The target was the SKP1 component POZ domain-containing protein from Blastocystis hominis.

Target sequence: MQPQEGVETIKIISSDNKEFVVEKKIAFMSELIKHLYDVSPETSREIVVPDVSGDILGRVILFCSHHCDNPMPEIEKPLKSNKMEENVDKWDADFIDLEDSVLYQIVTASNYLMIQSLLDLAYP

Starting nanobody, numbered sequentially rather than by an antibody scheme: EVQLVESGGGLVQPGGSLRLSCAASGRTSGIRLMGWFRQAPGKGRELVASIFSGDGRTYYPDSVEGRFTISRDNAKRMVYLQMNSLRAEDTAVYYCAAIVRLYSGPSDFYWGQGTQVTVSS

Every structure and every effect on binding described here was predicted by a computer model, not measured.

## Design 1: Ser107→Arg

The starting nanobody served as the first template. Its Ser107, in the CDR3 loop, made a backbone-to-backbone hydrogen bond with the target's Asp97. Per the model, Ser107→Arg probably impaired recognition of the target severely, and it was dropped.

The variant could not be placed reliably on the target. A long arginine may have been hard to fit where the two backbones ran so close together.

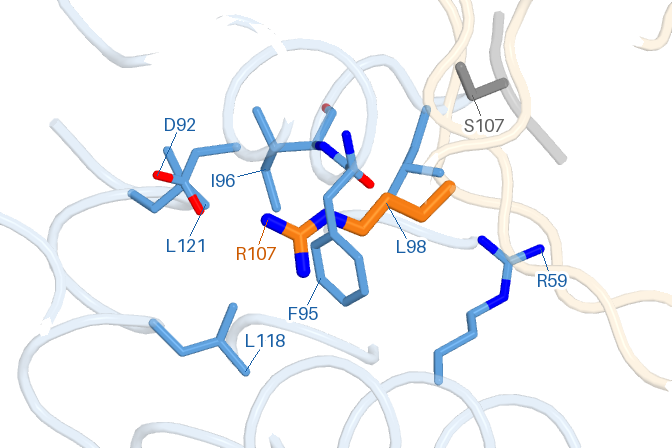
Ser107→Arg laid onto the template's pose, with the old side chain in gray, the new one in orange and target residues, including Arg59, Phe95 and Leu98, in blue. These views use one predicted model apiece and draw its polar contacts as dashes; only those that persist from model to model count as bonds in the text.

## Design 2: Arg57→Ile

In CDR2, Arg57 hydrogen-bonded to both the backbone and side chain of the target's His66 and rested against Asn70. The Ile57 variant seemed, in the prediction, to bind far less strongly than the template, which stayed as it was.

No trustworthy binding arrangement emerged. A branched, nonpolar side chain was plausibly a poor match for this polar patch.

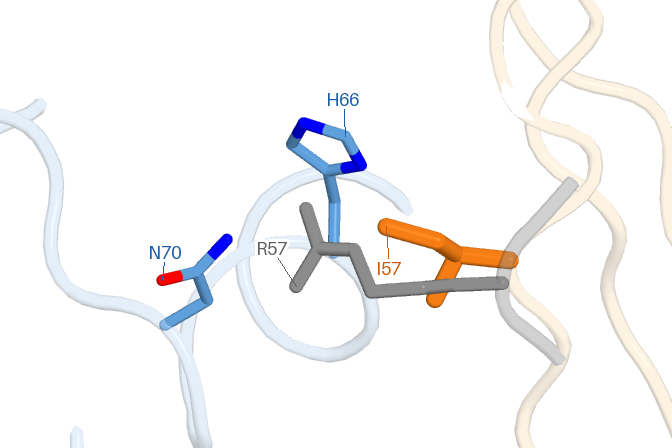
Arg57→Ile laid onto the template's pose, beside target residues His66 and Asn70.

## Design 3: Ser50→Asp

Ser50, also in CDR2, made a hydrogen bond to the target's Ser65. The predicted effect of Ser50→Asp on binding, judged against the template, was a large reduction, so serine stayed.

The model again found no convincing complex. Aspartate may have pushed a charge into a tight space that suited a small, neutral hydroxyl.

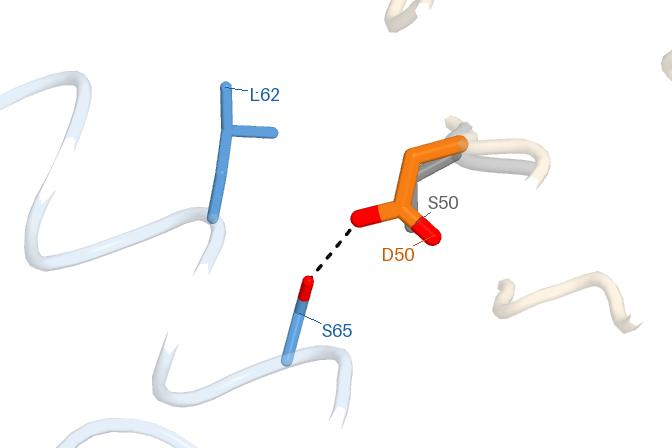
Ser50→Asp with the target's Leu62 and Ser65.

## Design 4: Arg32→Glu

This mutation reversed a charge in CDR1. Arg32 lay against the target's Asp94 and formed a salt bridge with it, but also sat near the target's positively charged Lys90. With Arg32→Glu, the nanobody likely ranked far above the template in predicted binding, and it became the new template.

Glu32 made no consistent contact with the target, so no new bond explained the gain. Relief of repulsion from Lys90 is one possibility, which would mean the old salt bridge had come at a hidden cost.

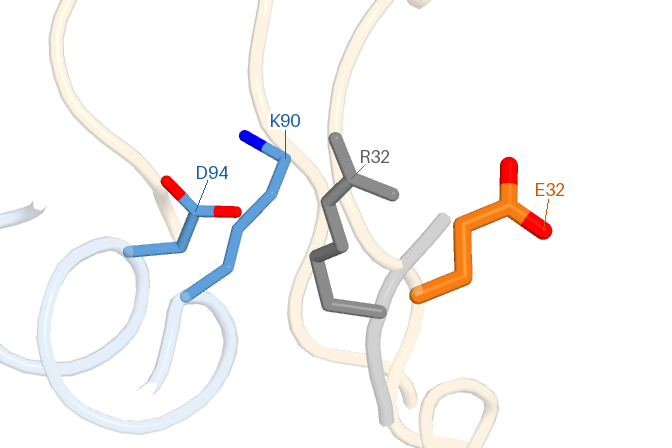
Arg32→Glu with the target's Lys90 and Asp94.

## Design 5: Arg101→Tyr

In the new template, Arg101 of CDR3 leaned on the target's Asp94 and formed salt bridges with both Asp94 and Asp97. According to the structural model, Arg101→Tyr decreased binding, and it was not kept.

Tyrosine hydrogen-bonded to the backbone of Asp94, but the salt bridges were gone, and the binder's Pro61 lost touch with the target's Glu23. This acidic patch appeared to prefer a positive partner to a neutral ring.

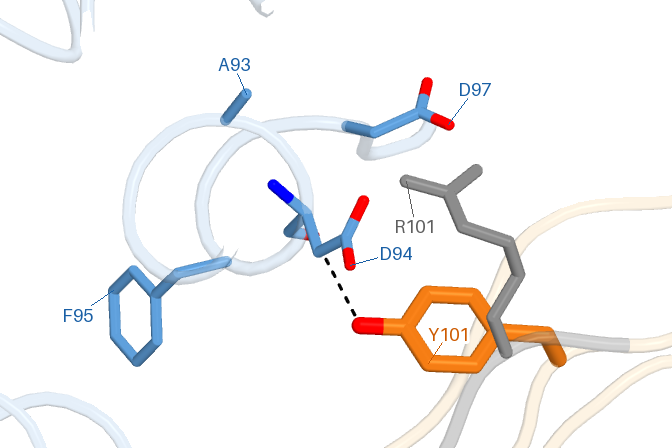
Arg101→Tyr beside target residues Ala93, Asp94, Phe95 and Asp97.

## Design 6: Ile99→Leu

Ile99 in CDR3 nestled against the target's Leu62 and Phe95. Introduced into this binder, Ile99→Leu was a setback for predicted binding, and the template kept isoleucine.

Leucine still reached Phe95 but no longer Leu62. Elsewhere, the binder's Phe109 lost contact with the target's Gly58, while its Glu32 came to rest on the target's Asp94. Leucine and isoleucine are the same size but branch at different carbons, so shape probably mattered on this hydrophobic surface.

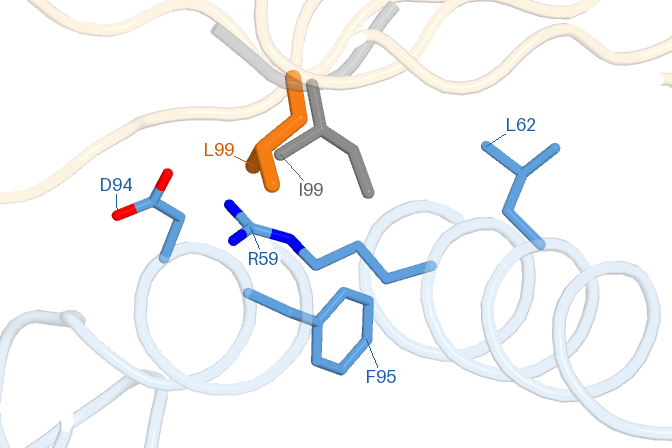
Ile99→Leu among target residues Arg59, Leu62, Asp94 and Phe95.

## Design 7: Phe52→Thr

The ring of Phe52, in CDR2, lay against the target's His66 and Trp91. Per the model, Phe52→Thr probably weakened recognition of the target a great deal, and it was discarded.

Threonine touched the same residues, so the loss was not explained by a missing partner. Its small side chain presumably covered much less of the target's aromatic rings.

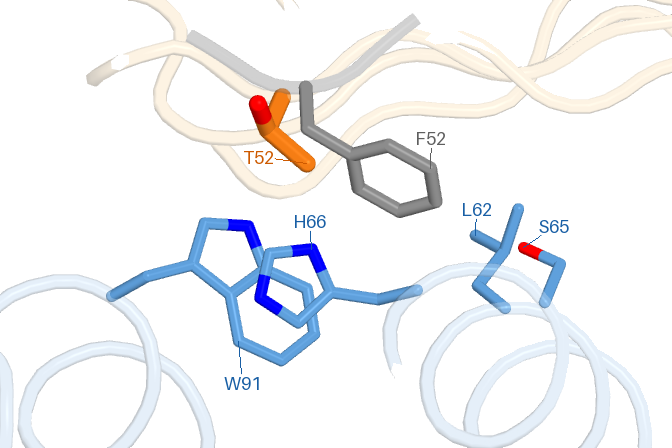
Phe52→Thr with the target's Leu62, Ser65, His66 and Trp91.

## Design 8: Asp108→Asn

Asp108 in CDR3 formed a salt bridge with the target's Arg59, and asparagine offered nearly the same shape without the charge. It seemed from the model that the Asn108 variant bound less strongly than the template, so aspartate remained.

Asn108 only grazed Arg59. With size almost unchanged, the missing negative charge was the likeliest cause.

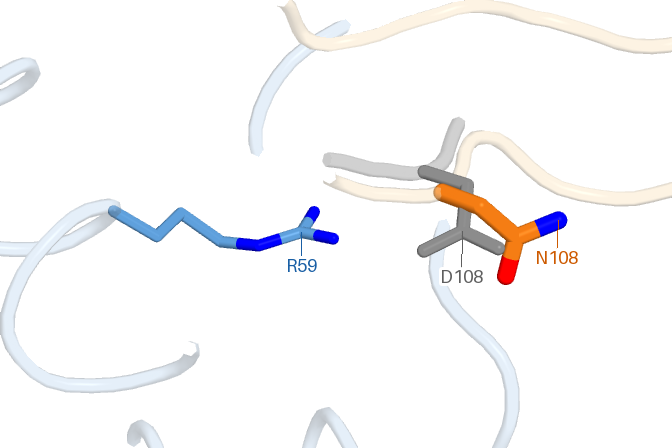
Asp108→Asn next to the target's Arg59.

## Design 9: Asp108→Arg

Here the same aspartate, paired with the target's Arg59, was exchanged for a positive residue. Judged against the template, the computed effect of Asp108→Arg on binding was a steep reduction, and the mutation was set aside.

The modelled complex was too uncertain for its contacts to be read. Repulsion between the arginines would fit the trend, since reversing the charge cost more than removing it, though added bulk may have contributed.

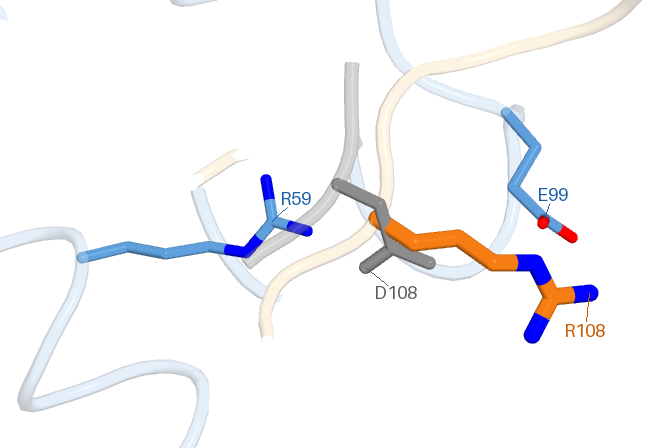
Asp108→Arg with the target's Arg59 and Glu99.

## Design 10: Phe52→His

This design put a different ring in place of Phe52, the binder's partner for the target's His66 and Trp91. With Phe52→His, the nanobody likely ranked below the template in modelled binding, and phenylalanine stayed.

Histidine kept both partners, and the binder's Glu32 picked up a contact with the target's Asp94. The penalty was milder than for threonine, suggesting that a smaller, more polar ring could partly stand in for phenylalanine.

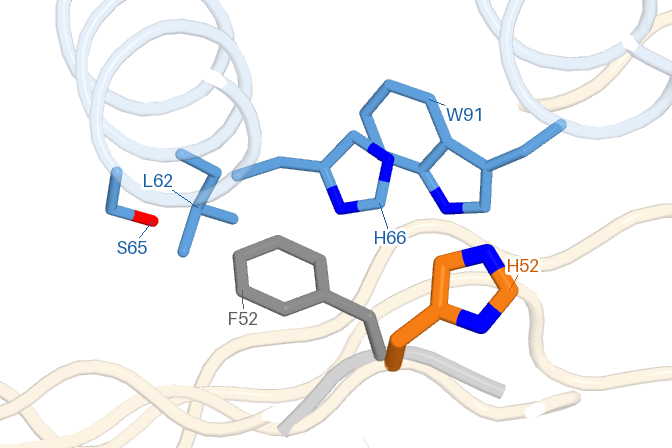
Phe52→His among target residues Leu62, Ser65, His66 and Trp91.

## Design 11: Arg57→Ala

In this template, Arg57 hydrogen-bonded to the backbone of the target's His66 and lay along Asn70. According to the structural model, Arg57→Ala sharply decreased binding, and it was not carried forward.

Alanine held no lasting contact with the target. Like isoleucine, it has no side-chain group that can hydrogen-bond, so the two losses may have reflected missing polarity more than size.

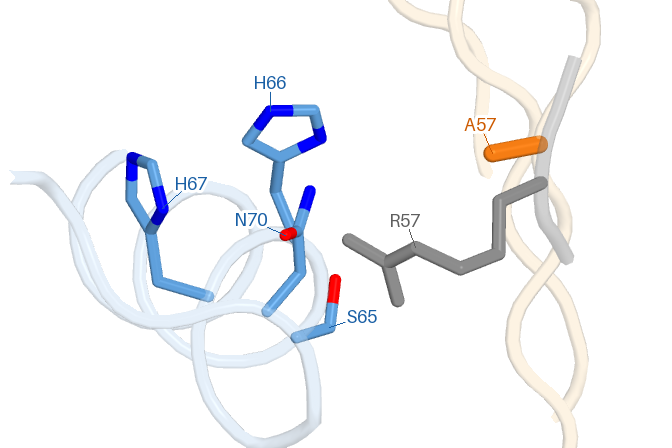
Arg57→Ala beside the target's Ser65, His66, His67 and Asn70.

## Design 12: Asp55→Glu

The binder's Asp55, in CDR2, had no regular partner on the target. Introduced into the template, Asp55→Glu was a neutral change for predicted binding, and it was not adopted.

Glutamate did not engage the target either. Keeping the charge and adding one carbon probably mattered little at a position without contacts.

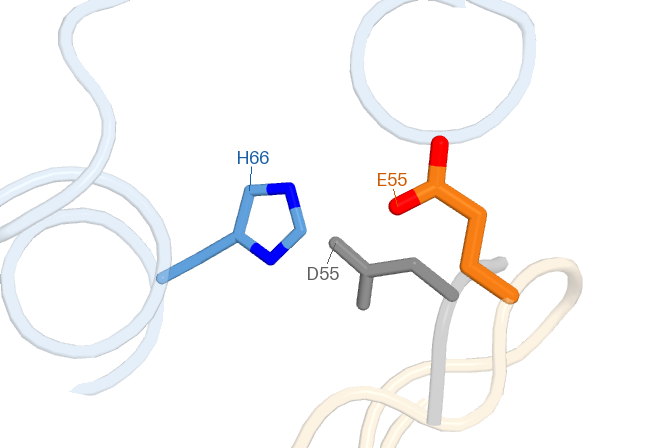
The binder's Asp55→Glu mutation with the target's His66.

## Design 13: Leu33→Asp

Leu33 in CDR1 made hydrophobic contacts with the target's Leu62 and Trp91. Per the model, Leu33→Asp probably enhanced recognition of the target greatly. The variant became the template, now carrying both Glu32 and Asp33.

Aspartate gave up Leu62 but stayed against Trp91 and added a hydrogen bond to it. Farther away, the binder's Ser107 gained a backbone hydrogen bond with the target's Arg59. The binder's Phe37 and Phe109 both lost contact with the target's Leu62, and its Arg101 lost the salt bridge to the target's Asp94.

Tryptophan has a ring NH that can donate a hydrogen bond to a carboxylate, something leucine cannot exploit. That bond may have driven the gain, although the wider rearrangement could also have helped.

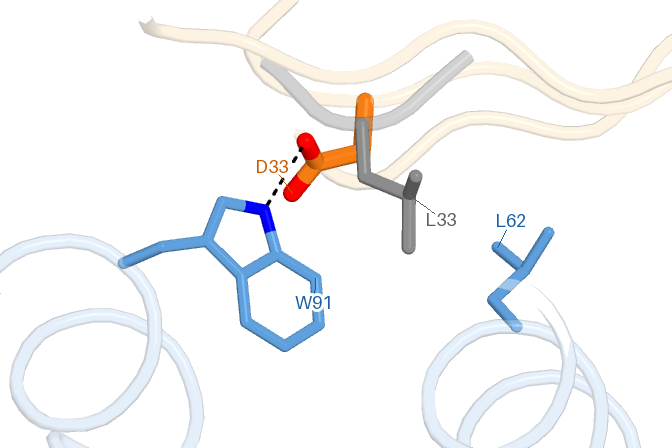
Leu33→Asp with the target's Leu62 and Trp91.

## Design 14: Arg57→Ser

The binder's Arg57 now rested on the target's His66 and Asn70, still hydrogen-bonding to the His66 backbone. The Ser57 variant seemed, in the prediction, to bind about as strongly as the template, which kept its arginine.

Serine only brushed His66, so the contacts did not explain why it was tolerated. Its hydroxyl may have suited the polar surroundings better than alanine or isoleucine did. Alternatively, Asp33, absent from those earlier designs, may have made this position less important.

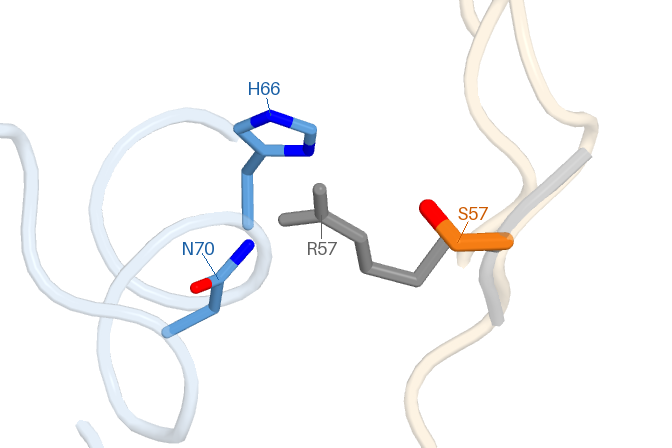
Arg57→Ser beside target residues His66 and Asn70.

## Design 15: Tyr59→His

The binder's Tyr59, in CDR2, hydrogen-bonded to the target's Glu23 and touched its Lys25, Ile26, Ser65 and Cys68. The predicted effect of Tyr59→His on binding, judged against the template, was neutral, and tyrosine was retained.

Histidine preserved the bond to Glu23 and the contacts with Ile26 and Ser65, but not those with Lys25 and Cys68. The binder's Asp62 also lost both a backbone hydrogen bond and a like-charge encounter with Glu23. Those last changes may have offset each other, while histidine perhaps kept the contacts that mattered most.

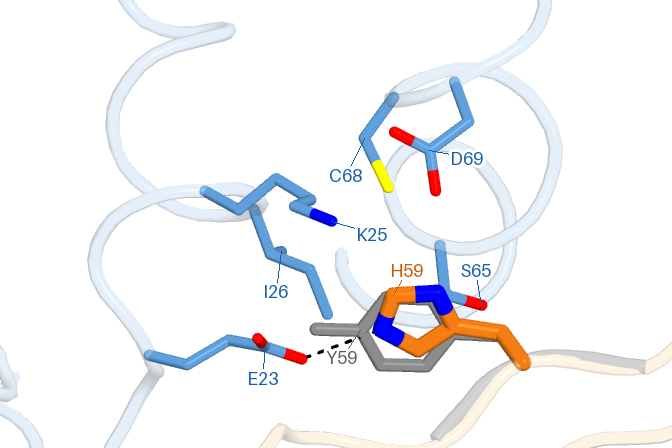
Tyr59→His among target residues including Glu23, Lys25, Ile26, Ser65 and Cys68.

## The final design

The best design overall was design 13, which combined Arg32→Glu and Leu33→Asp. It was predicted to bind far better than the starting nanobody, with a confidently modelled interface.

Final sequence: EVQLVESGGGLVQPGGSLRLSCAASGRTSGIEDMGWFRQAPGKGRELVASIFSGDGRTYYPDSVEGRFTISRDNAKRMVYLQMNSLRAEDTAVYYCAAIVRLYSGPSDFYWGQGTQVTVSS

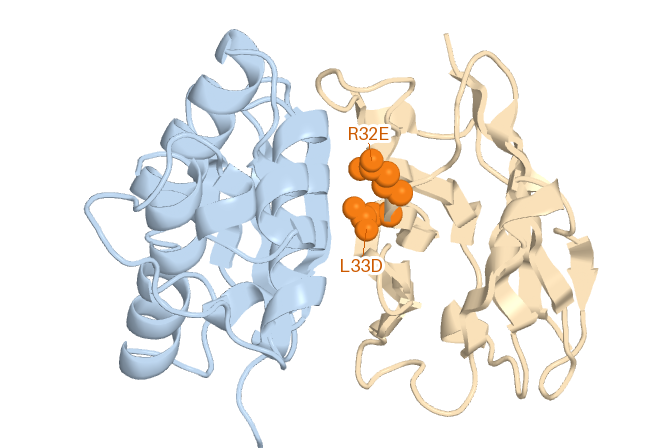
The final complex, with the target in pale blue, the binder in pale orange and the mutated side chains, Glu32 and Asp33, as orange spheres.

## What this target wanted from a binder

The predictions favored acidic residues in CDR1: glutamate over arginine at position 32, near the target's Lys90, and aspartate at 33 to hydrogen-bond with the target's Trp91. Charge preferences were local, however. Position 101 did better with arginine, facing the target's Asp94 and Asp97. Position 108 did best with aspartate, near the target's Arg59, although that salt bridge was not among the final design's contacts.

For packing, the model favored a large aromatic ring at 52, against the target's His66 and Trp91, and isoleucine at 99, against its Leu62 and Phe95. It preferred small, neutral serine at 50 and accepted either tyrosine or histidine at 59. Position 57 suited arginine or, at least alongside Asp33, serine.

The binder's framework also formed part of the interface, with Phe37, Leu47 and Trp111 covering the target's Phe20 and Ile61, and Arg45 pairing its backbone with a target strand. These positions were never mutated, so their preferences remained untested.

The predictions argued most strongly against arginine at 107 or 108, aspartate at 50, threonine at 52, and nonpolar alanine or isoleucine at 57.